# Fitting a nanobody to the copper chaperone CopZ

A histidine sits between the two cysteines of the copper-binding motif in CopZ, a copper chaperone from Desulfuribacillus. It marks one edge of the site explored here, which extends across two helices and their neighbouring loops to a patch of acidic side chains.

The target sequence, which may be one domain of the protein: MDTNTIKVEGMSCGHCKMSIESALTSLEGVNSAVVNLSNKTVEITFNKNVVNLDKIKEVVEDQGFDVYL

The starting design, a 126-residue nanobody: QVQLVESGGGLVQAGGSLRLSCAASGRSISTPNMGWFRQAQGKEREFVATISAKRGRAYYTNSVKGRFTISRDDATNTVYLQMNSLKPEDTAIYYCAALEVPKDYDTGEKSPSFYWGQGTQVTVSS

This is the structural model for those sequences.
Amino acid sequence: MDTNTIKVEGMSCGHCKMSIESALTSLEGVNSAVVNLSNKTVEITFNKNVVNLDKIKEVVEDQGFDVYL
Amino acid sequence: QVQLVESGGGLVQAGGSLRLSCAASGRSISTPNMGWFRQAQGKEREFVATISAKRGRAYYTNSVKGRFTISRDDATNTVYLQMNSLKPEDTAIYYCAALEVPKDYDTGEKSPSFYWGQGTQVTVSS
């Protein structure tokens, strides 16, 4: 399992947090996703053999937010 | 502003099926992502499913994967949630939700707006 923290702009509400966390944890290979609204970050623990950061970025961008790796 | 109107809730026996509908109308600055949340009595509102506007990709909470299907009909601007193999623990008020993340042209910052429907009750009896 790898753990990465990514910077995400545009998430300013609790339901934004819920949407991002739920979409990411719905992915095969993602163990956990924790949004920090104050820091504008998402900490993701994932199996790099199943999913990669490019896919994680794509999922977050699908929710309408900007990802900075 | 986006207005959301849900329909399709009701009473069904365990193992049964329901199809929820949510029609979106009104002016939008951007094309919203749409989805479903639910709230059981005494619990926090939880994510159920979303379908993205950009890629049309569906995302589901793990407890409904394989049983629920979200879809979008662009011709009617309507999002559906087909709920199969319903269980008593699926009992909740189901809310249609839309997320709009318009960019502020003055600052370049995105300002998300979450819109909710009034909710439709789904009751699954054992």

Residues are numbered sequentially along each chain, not by an antibody scheme. All structures and outcomes here were computed rather than measured, with each sequence change judged from its predicted interface. A script chose the substitutions, applying each round's set to the current lead, the best design up to that point.

## Round 1: Asn33 to Ser, Tyr59 to Gln

The nanobody's Asn33, in CDR1, hydrogen-bonded to the backbone of the target's Asp62. Tyr59, in CDR2, lay against target Ala23, Val59 and Asp62 and also hydrogen-bonded to Asp62. Changing them to serine and glutamine gave a variant that underperformed the starting design in silico by a wide margin.

It had no reliable predicted pose. Losing the aromatic ring or shortening the asparagine could each have been responsible.

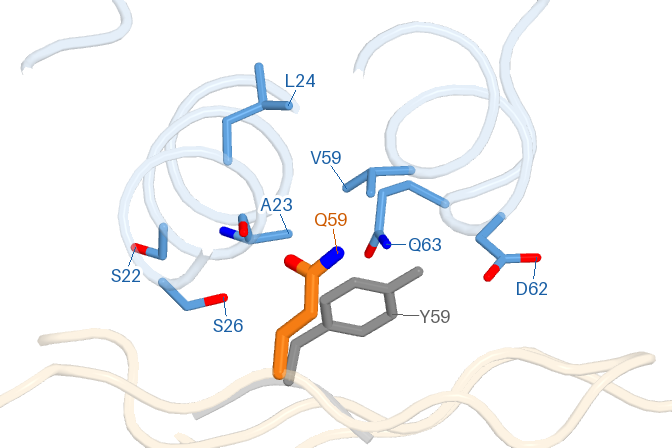
Tyr59 to Gln, laid onto the earlier design's pose near target Ala23, Val59 and Asp62, with the old side chain gray, the new one orange and target residues blue. The close-ups each come from a single predicted structure, whose polar contacts are dashed; the text counts only contacts that most of the models share.

## Round 2: Tyr59 to Trp

The same tyrosine, spanning target Ala23, Val59 and Asp62, became tryptophan. This variant underperformed in silico, and the starting design stayed in place.

Again the binder could not be placed with confidence. Tryptophan is bulkier and lacks the hydroxyl, so it may have fitted poorly in these surroundings.

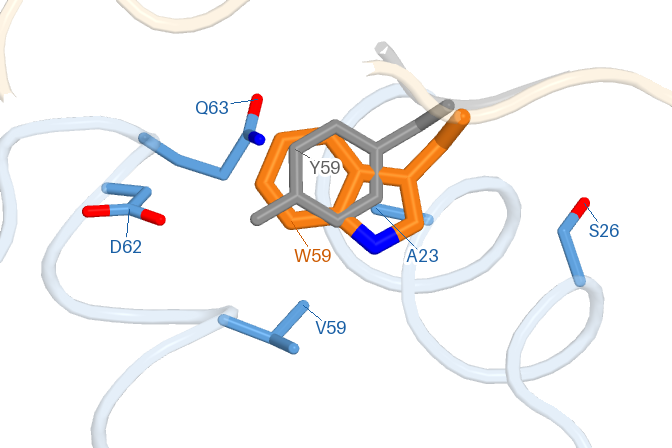
Tyr59 to Trp, with target Ala23, Val59, Asp62 and Gln63.

## Round 3: Leu99 to Tyr, Pro112 to Leu

In CDR3, Leu99 rested on the target's Phe65, and Pro112 on its Gly10, Ser12 and Cys16. With tyrosine and leucine in their places, the variant roughly matched the current lead in silico and was not adopted.

Tyr99 hydrogen-bonded to target Ser19 and Gln63 instead of resting on Phe65, and Leu112 touched only Cys16. The binder's Asn33 also lost its hydrogen bond. Gains and losses may have cancelled.

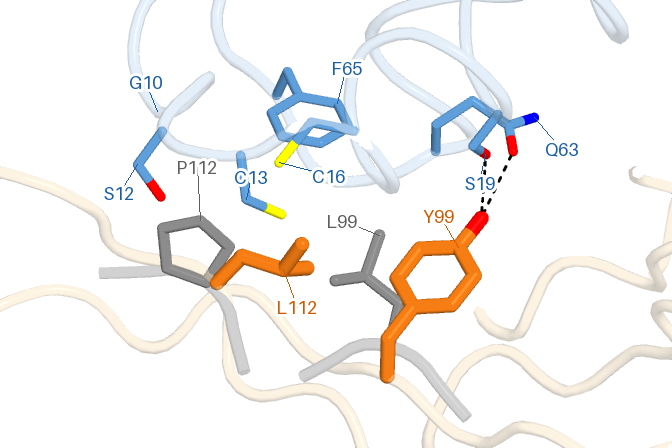
Leu99 to Tyr and Pro112 to Leu, with target Cys16, Ser19, Gln63 and Phe65.

## Round 4: Thr50 to Met, Tyr59 to Trp, Leu99 to Phe, Phe114 to Trp

Thr50, in CDR2, only grazed the target's Gln63. Tyr59 covered target Ala23, Val59 and Asp62, Leu99 met Phe65, and CDR3's Phe114 leaned on His15. With all four replaced, the design strongly outperformed the current lead in silico, and the whole set was carried forward.

Trp59 hydrogen-bonded to the backbone of target Ser19 and lay across Ser22, Ala23 and Gln63. Phe99 reached both Gln63 and Phe65, while Trp114 covered Cys13, His15 and Cys16. Met50 had no lasting contact. Framework Phe37 gained a contact with target His15, though the binder's Asn33 and Lys65 lost their hydrogen bonds to the Asp62 and Ser26 backbones.

Broader aromatic coverage probably helped, but no single substitution could take the credit. Since Trp59 alone had been a setback, any benefit from it seemed to depend on its companions.

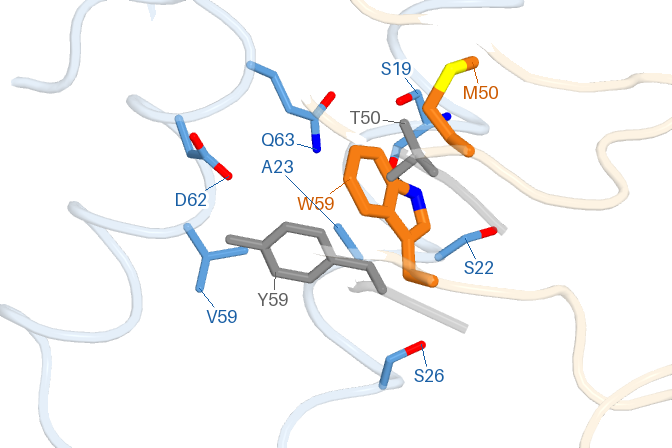
Tyr59 to Trp and Thr50 to Met, with target Ser19, Ser22, Ala23 and Gln63.

## Round 5: Trp59 to Tyr, Lys110 to Pro

Trp59, seated on target Ser19, Ser22, Ala23 and Gln63, reverted to tyrosine. CDR3's Lys110, which formed a salt bridge with target Asp66 and a hydrogen bond to the Gly64 backbone, became proline. In silico, the pair underperformed the current lead.

Tyr59 resumed its original contacts, and Pro110 touched only target Gly10. Proline has no charged tip to offer Asp66, a plausible cost that could not be separated from the loss of tryptophan.

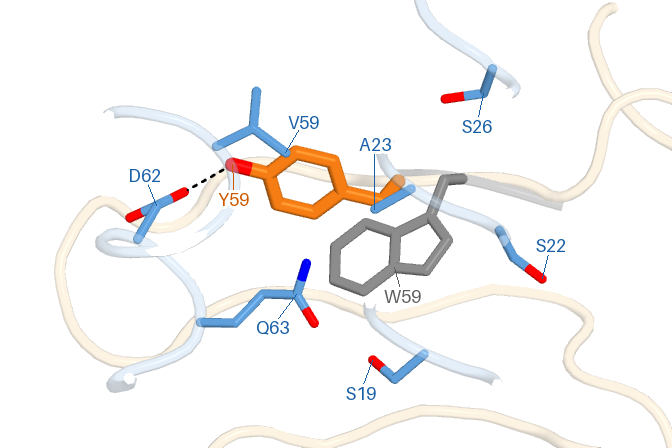
Trp59 to Tyr, with target Ser19, Ala23, Val59 and Asp62.

## Round 6: Trp59 to Leu

Leucine alone replaced the tryptophan that bonded to target Ser19 and covered Ser22, Ala23 and Gln63. The result underperformed in silico.

Leu59 kept only Ala23, and nearby CDR2 contacts with target Asp62 rearranged. In this background, hydrophobicity alone seemed insufficient: tryptophan also supplied a broad face and a ring NH able to donate a hydrogen bond.

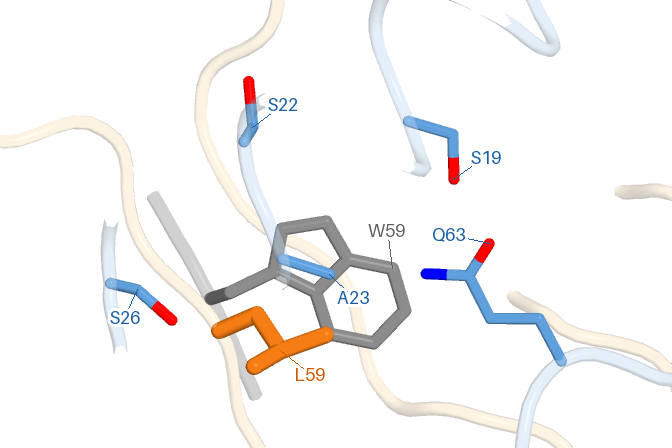
Trp59 to Leu, with target Ser19, Ser22, Ala23 and Gln63.

## Round 7: Pro112 to Leu

Pro112, which in the current lead sat against target Cys16, was changed to leucine. That substitution underperformed in silico.

Leu112 reached both Cys13 and Cys16, while the binder's Val101 lost touch with target Gly10. The contacts did not clearly explain the decline. Proline's rigidity may have helped shape CDR3, although leucine had been tolerated alongside Tyr99 in round 3.

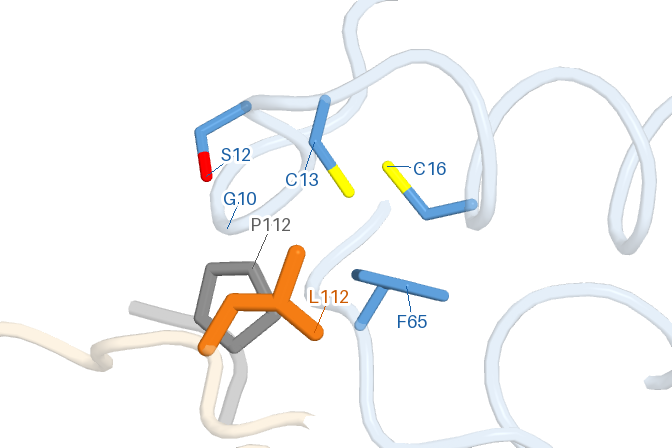
Pro112 to Leu, with target Gly10, Cys13 and Cys16.

## Round 8: Asn33 to His, Trp59 to Asn

By now Asn33 hydrogen-bonded to the backbone of target Gln63, while Trp59 still spanned Ser19, Ser22, Ala23 and Gln63. Substituting histidine and asparagine produced a design that severely underperformed in silico.

No trustworthy pose emerged. A small polar amide probably could not cover the surface that tryptophan had, though His33 may have contributed too.

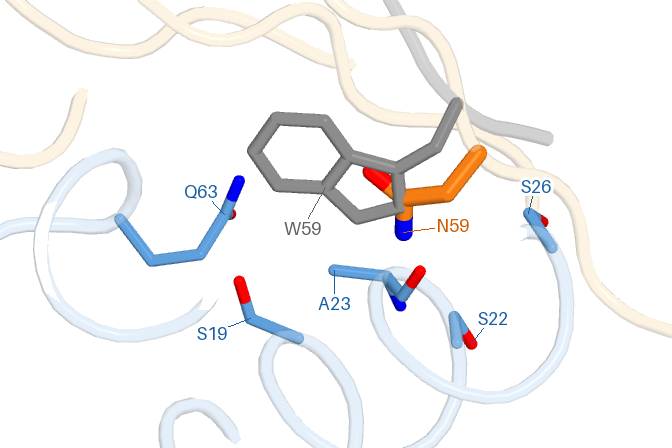
Trp59 to Asn, with target Ser19, Ser22, Ala23 and Gln63.

## Round 9: Phe99 to Ile, Pro112 to Thr

Phe99 lay on the target's Gln63 and Phe65, and Pro112 on Cys16. The isoleucine and threonine version underperformed the current lead heavily in silico.

Ile99 merely brushed Phe65. Thr112 kept Cys16 and added a hydrogen bond to the target's Gly10 backbone. That bond apparently could not make up for the lost ring, the lost proline, or both.

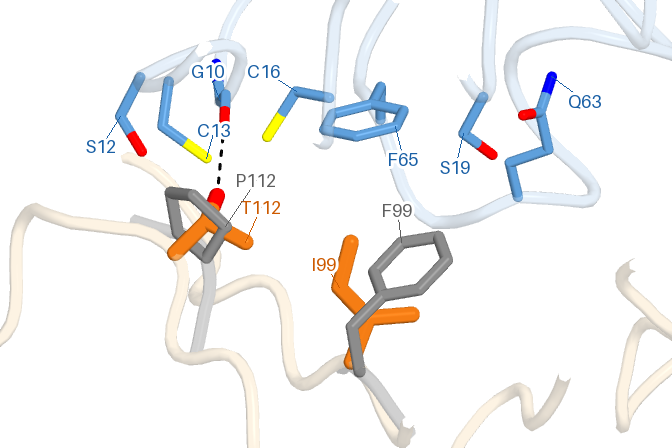
Phe99 to Ile and Pro112 to Thr, with target Gly10, Cys16, Gln63 and Phe65.

## Round 10: Asn33 to Ala, Arg55 to Lys, Trp59 to His, Val101 to Ser

Asn33 bonded to the target's Gln63 backbone, and CDR2's Arg55 lay along Glu58 and Asp62, forming a salt bridge with Glu58. Trp59 covered the helix around target Ala23, and CDR3's Val101 nestled against Gly10, Gly64 and Phe65. Replacing all four left a variant that underperformed in silico by a long way.

Its placement was too uncertain to read contacts from. Every new side chain was smaller or more polar, so several footholds may have weakened at once.

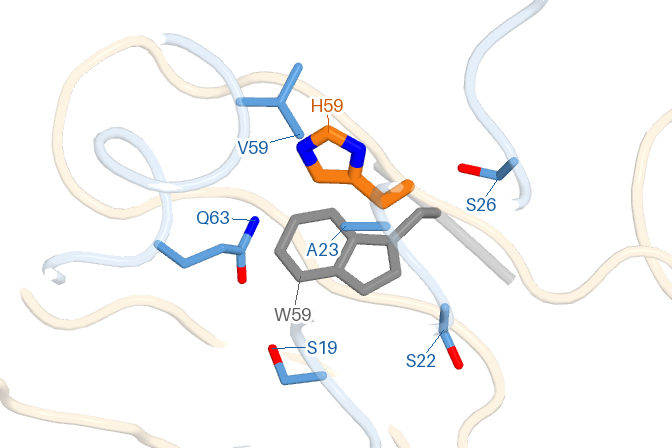
Trp59 to His, with target Ser19, Ser22, Ala23 and Gln63.

## Round 11: Phe99 to Met

Methionine took the place of the ring that touched target Gln63 and Phe65. In silico, it underperformed the current lead.

Met99 held on to Phe65 but not Gln63, and the binder's Val101 slipped off target Gly10. This single change suggested that a flat, rigid ring covered the two residues better than a flexible chain.

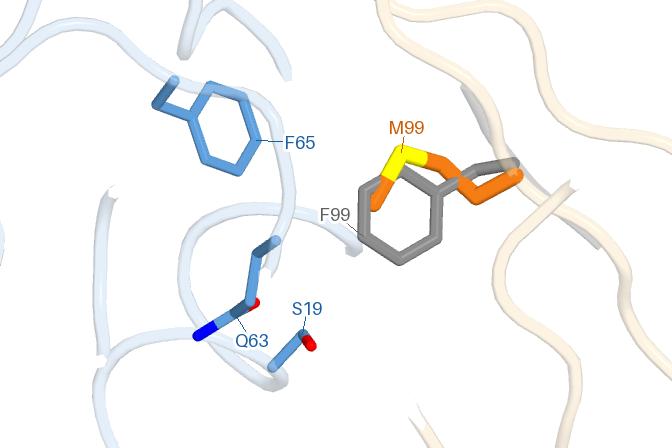
Phe99 to Met, with target Ser19, Gln63 and Phe65.

## Round 12: Asn33 to Gln, Ser52 to Tyr, Lys110 to Asn, Trp114 to Glu

Asn33 bonded to the target's Gln63 backbone, CDR2's Ser52 to Asp62, and Lys110 to Asp66 and the Gly64 backbone. Trp114 covered Cys13, His15 and Cys16. Together, the four substitutions underperformed sharply in silico.

The prediction settled on no dependable arrangement. Crowding at position 52, loss of a positive charge and an acid in place of a large ring were all possible causes.

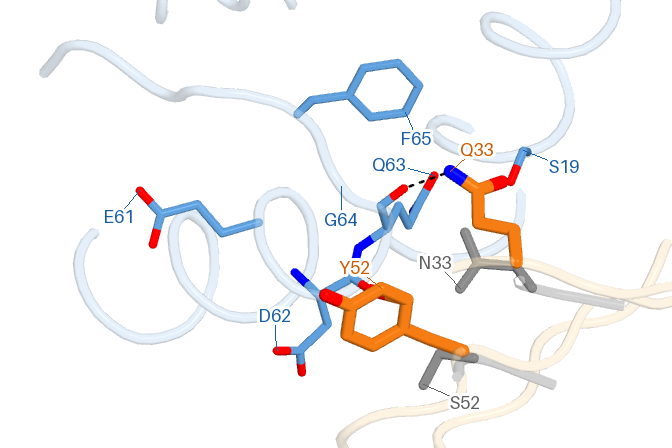
Asn33 to Gln and Ser52 to Tyr, with target Asp62, Gln63 and Gly64.

## Round 13: Val101 to Thr, Ser111 to Trp

Val101 fitted against target Gly10, Gly64 and Phe65, while Ser111, also in CDR3, scarcely reached Gly10. With threonine and tryptophan there, the design greatly underperformed in silico.

Thr101 only skimmed Gly64, and Trp111 found no stable partner. The binder's Phe99 lost target Gln63, and Pro112 lost Cys16. Either a hydroxyl in a nonpolar spot or the added bulk may have unseated the loop.

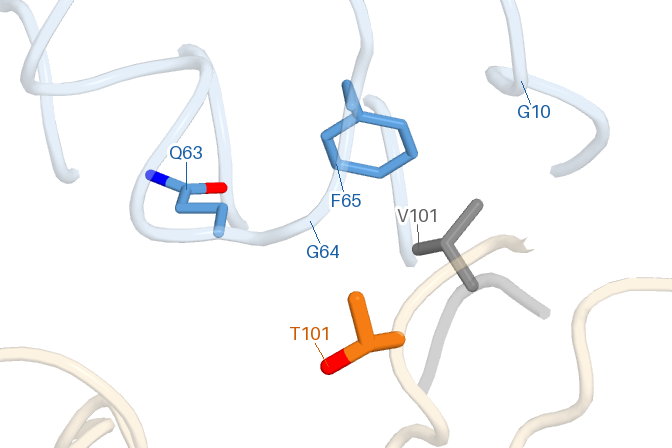
Val101 to Thr, with target Gly10, Gly64 and Phe65.

## Round 14: Phe99 to Arg, Pro112 to Met

Phe99, on target Gln63 and Phe65, became arginine, and Pro112, on Cys16, became methionine. This combination also underperformed badly in silico.

Arg99 touched Phe65 and hydrogen-bonded to the backbones of target Gly10, Gln63 and Gly64, but Met112 made no consistent contact. The binder's Val101 lost Gly10 and Phe65, and Lys110 lost its bond to Gly64. The new hydrogen bonds seemed to come at the expense of the loop's wider fit.

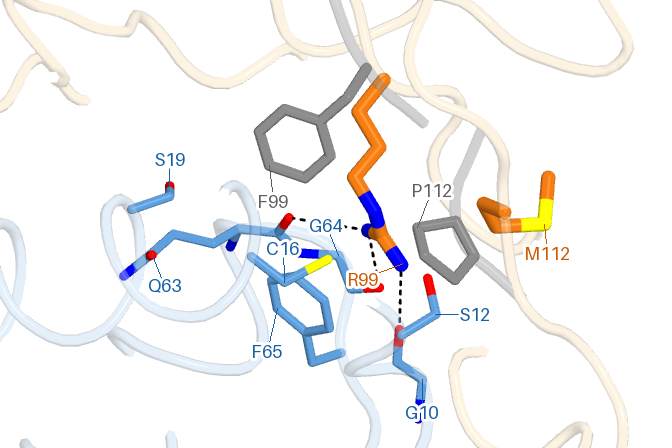
Phe99 to Arg and Pro112 to Met, with target Gly10, Cys16, Gln63, Gly64 and Phe65.

## Round 15: Arg55 to Leu, Lys103 to Arg

Arg55 lay against target Glu58 and Asp62, with a salt bridge to the first and a backbone hydrogen bond to the second. Lys103, in CDR3, had no persistent contact. The leucine and arginine variant outperformed the current lead in silico and replaced it.

Leu55 kept the packing and the backbone bond, giving up the salt bridge. Arg103 formed a new one with target Asp66, and the backbone of the binder's Tyr60 bonded to target Ser26. The charge at position 55 thus looked dispensable here, perhaps because the binder's Arg57 could also pair with Glu58. Which substitution drove the gain remained unresolved.

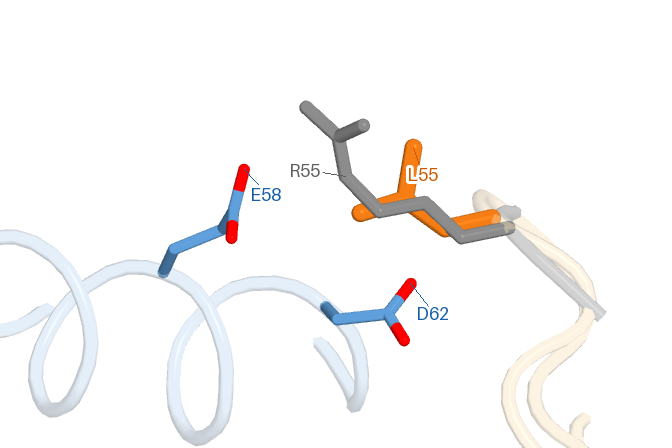
Arg55 to Leu, with target Glu58 and Asp62.

## Round 16: Pro32 to Leu

Pro32, in CDR1, made no sustained contact with CopZ. Exchanging it for leucine gave a design that outperformed the current lead in silico, and the change was kept.

Leu32 stayed clear of the target too, so contacts did not explain the gain. An indirect effect on CDR1 and the neighbouring Asn33 was one possibility.

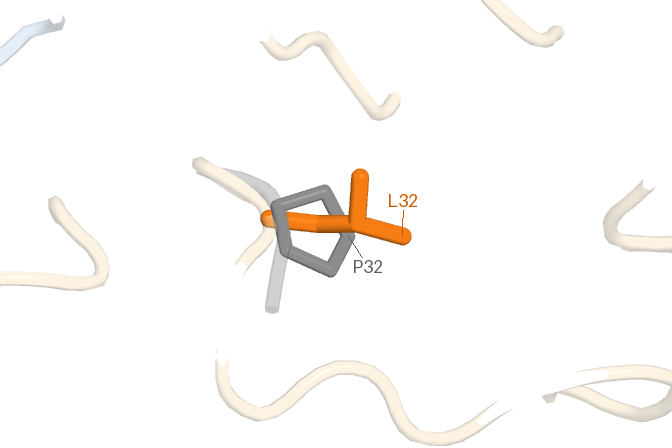
Pro32 to Leu, with no target residue close enough to be drawn.

## The final design

The round 16 design was the best overall. It far outperformed the start in silico and had a confidently predicted interface. It carried Pro32 to Leu, Thr50 to Met, Arg55 to Leu, Tyr59 to Trp, Leu99 to Phe, Lys103 to Arg and Phe114 to Trp.

Its sequence: QVQLVESGGGLVQAGGSLRLSCAASGRSISTLNMGWFRQAQGKEREFVAMISAKLGRAWYTNSVKGRFTISRDDATNTVYLQMNSLKPEDTAIYYCAAFEVPRDYDTGEKSPSWYWGQGTQVTVSS

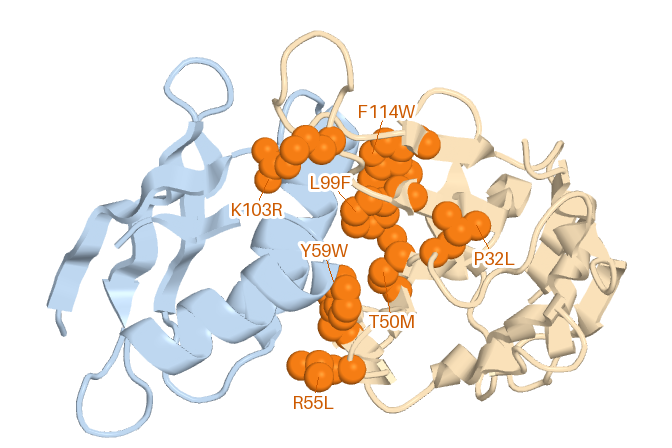
The whole final complex, with the target pale blue, the binder pale orange and side chains that differ from the start shown as orange spheres.

## What CopZ wants from a binder

The predictions favored broad aromatic side chains, installed together: Trp59 over the target's Ser19, Ser22 and Ala23, Phe99 over Gln63 and Phe65, and Trp114 over Cys13, His15 and Cys16. Single substitutions supported the first two once the set was in place, while Trp114 was never tested alone. Framework Phe37, Phe47 and Trp116 extended this cover along the target's His15 to Ser22 helix.

Around those rings, the best models had compact nonpolar residues, with Val101 against target Gly10, Gly64 and Phe65, and Pro112 against Cys16. Positive side chains met the target's acids, Arg103 and Lys110 at Asp66 and Arg57 at Glu58 and Asp62, while leucine sufficed at binder position 55. Ser52 and Asn33 supplied hydrogen bonds to target Asp62 and the Gln63 backbone. Every variant that changed Asn33 lost a reliable pose, though each carried other substitutions too.

The predictions argued against shrinking the rings at binder positions 59 and 99, replacing Pro112, or trading close CDR3 packing for extra hydrogen bonds. They also favored judging substitutions in context, since the same tryptophan at position 59 was a setback alone and part of the largest advance in combination.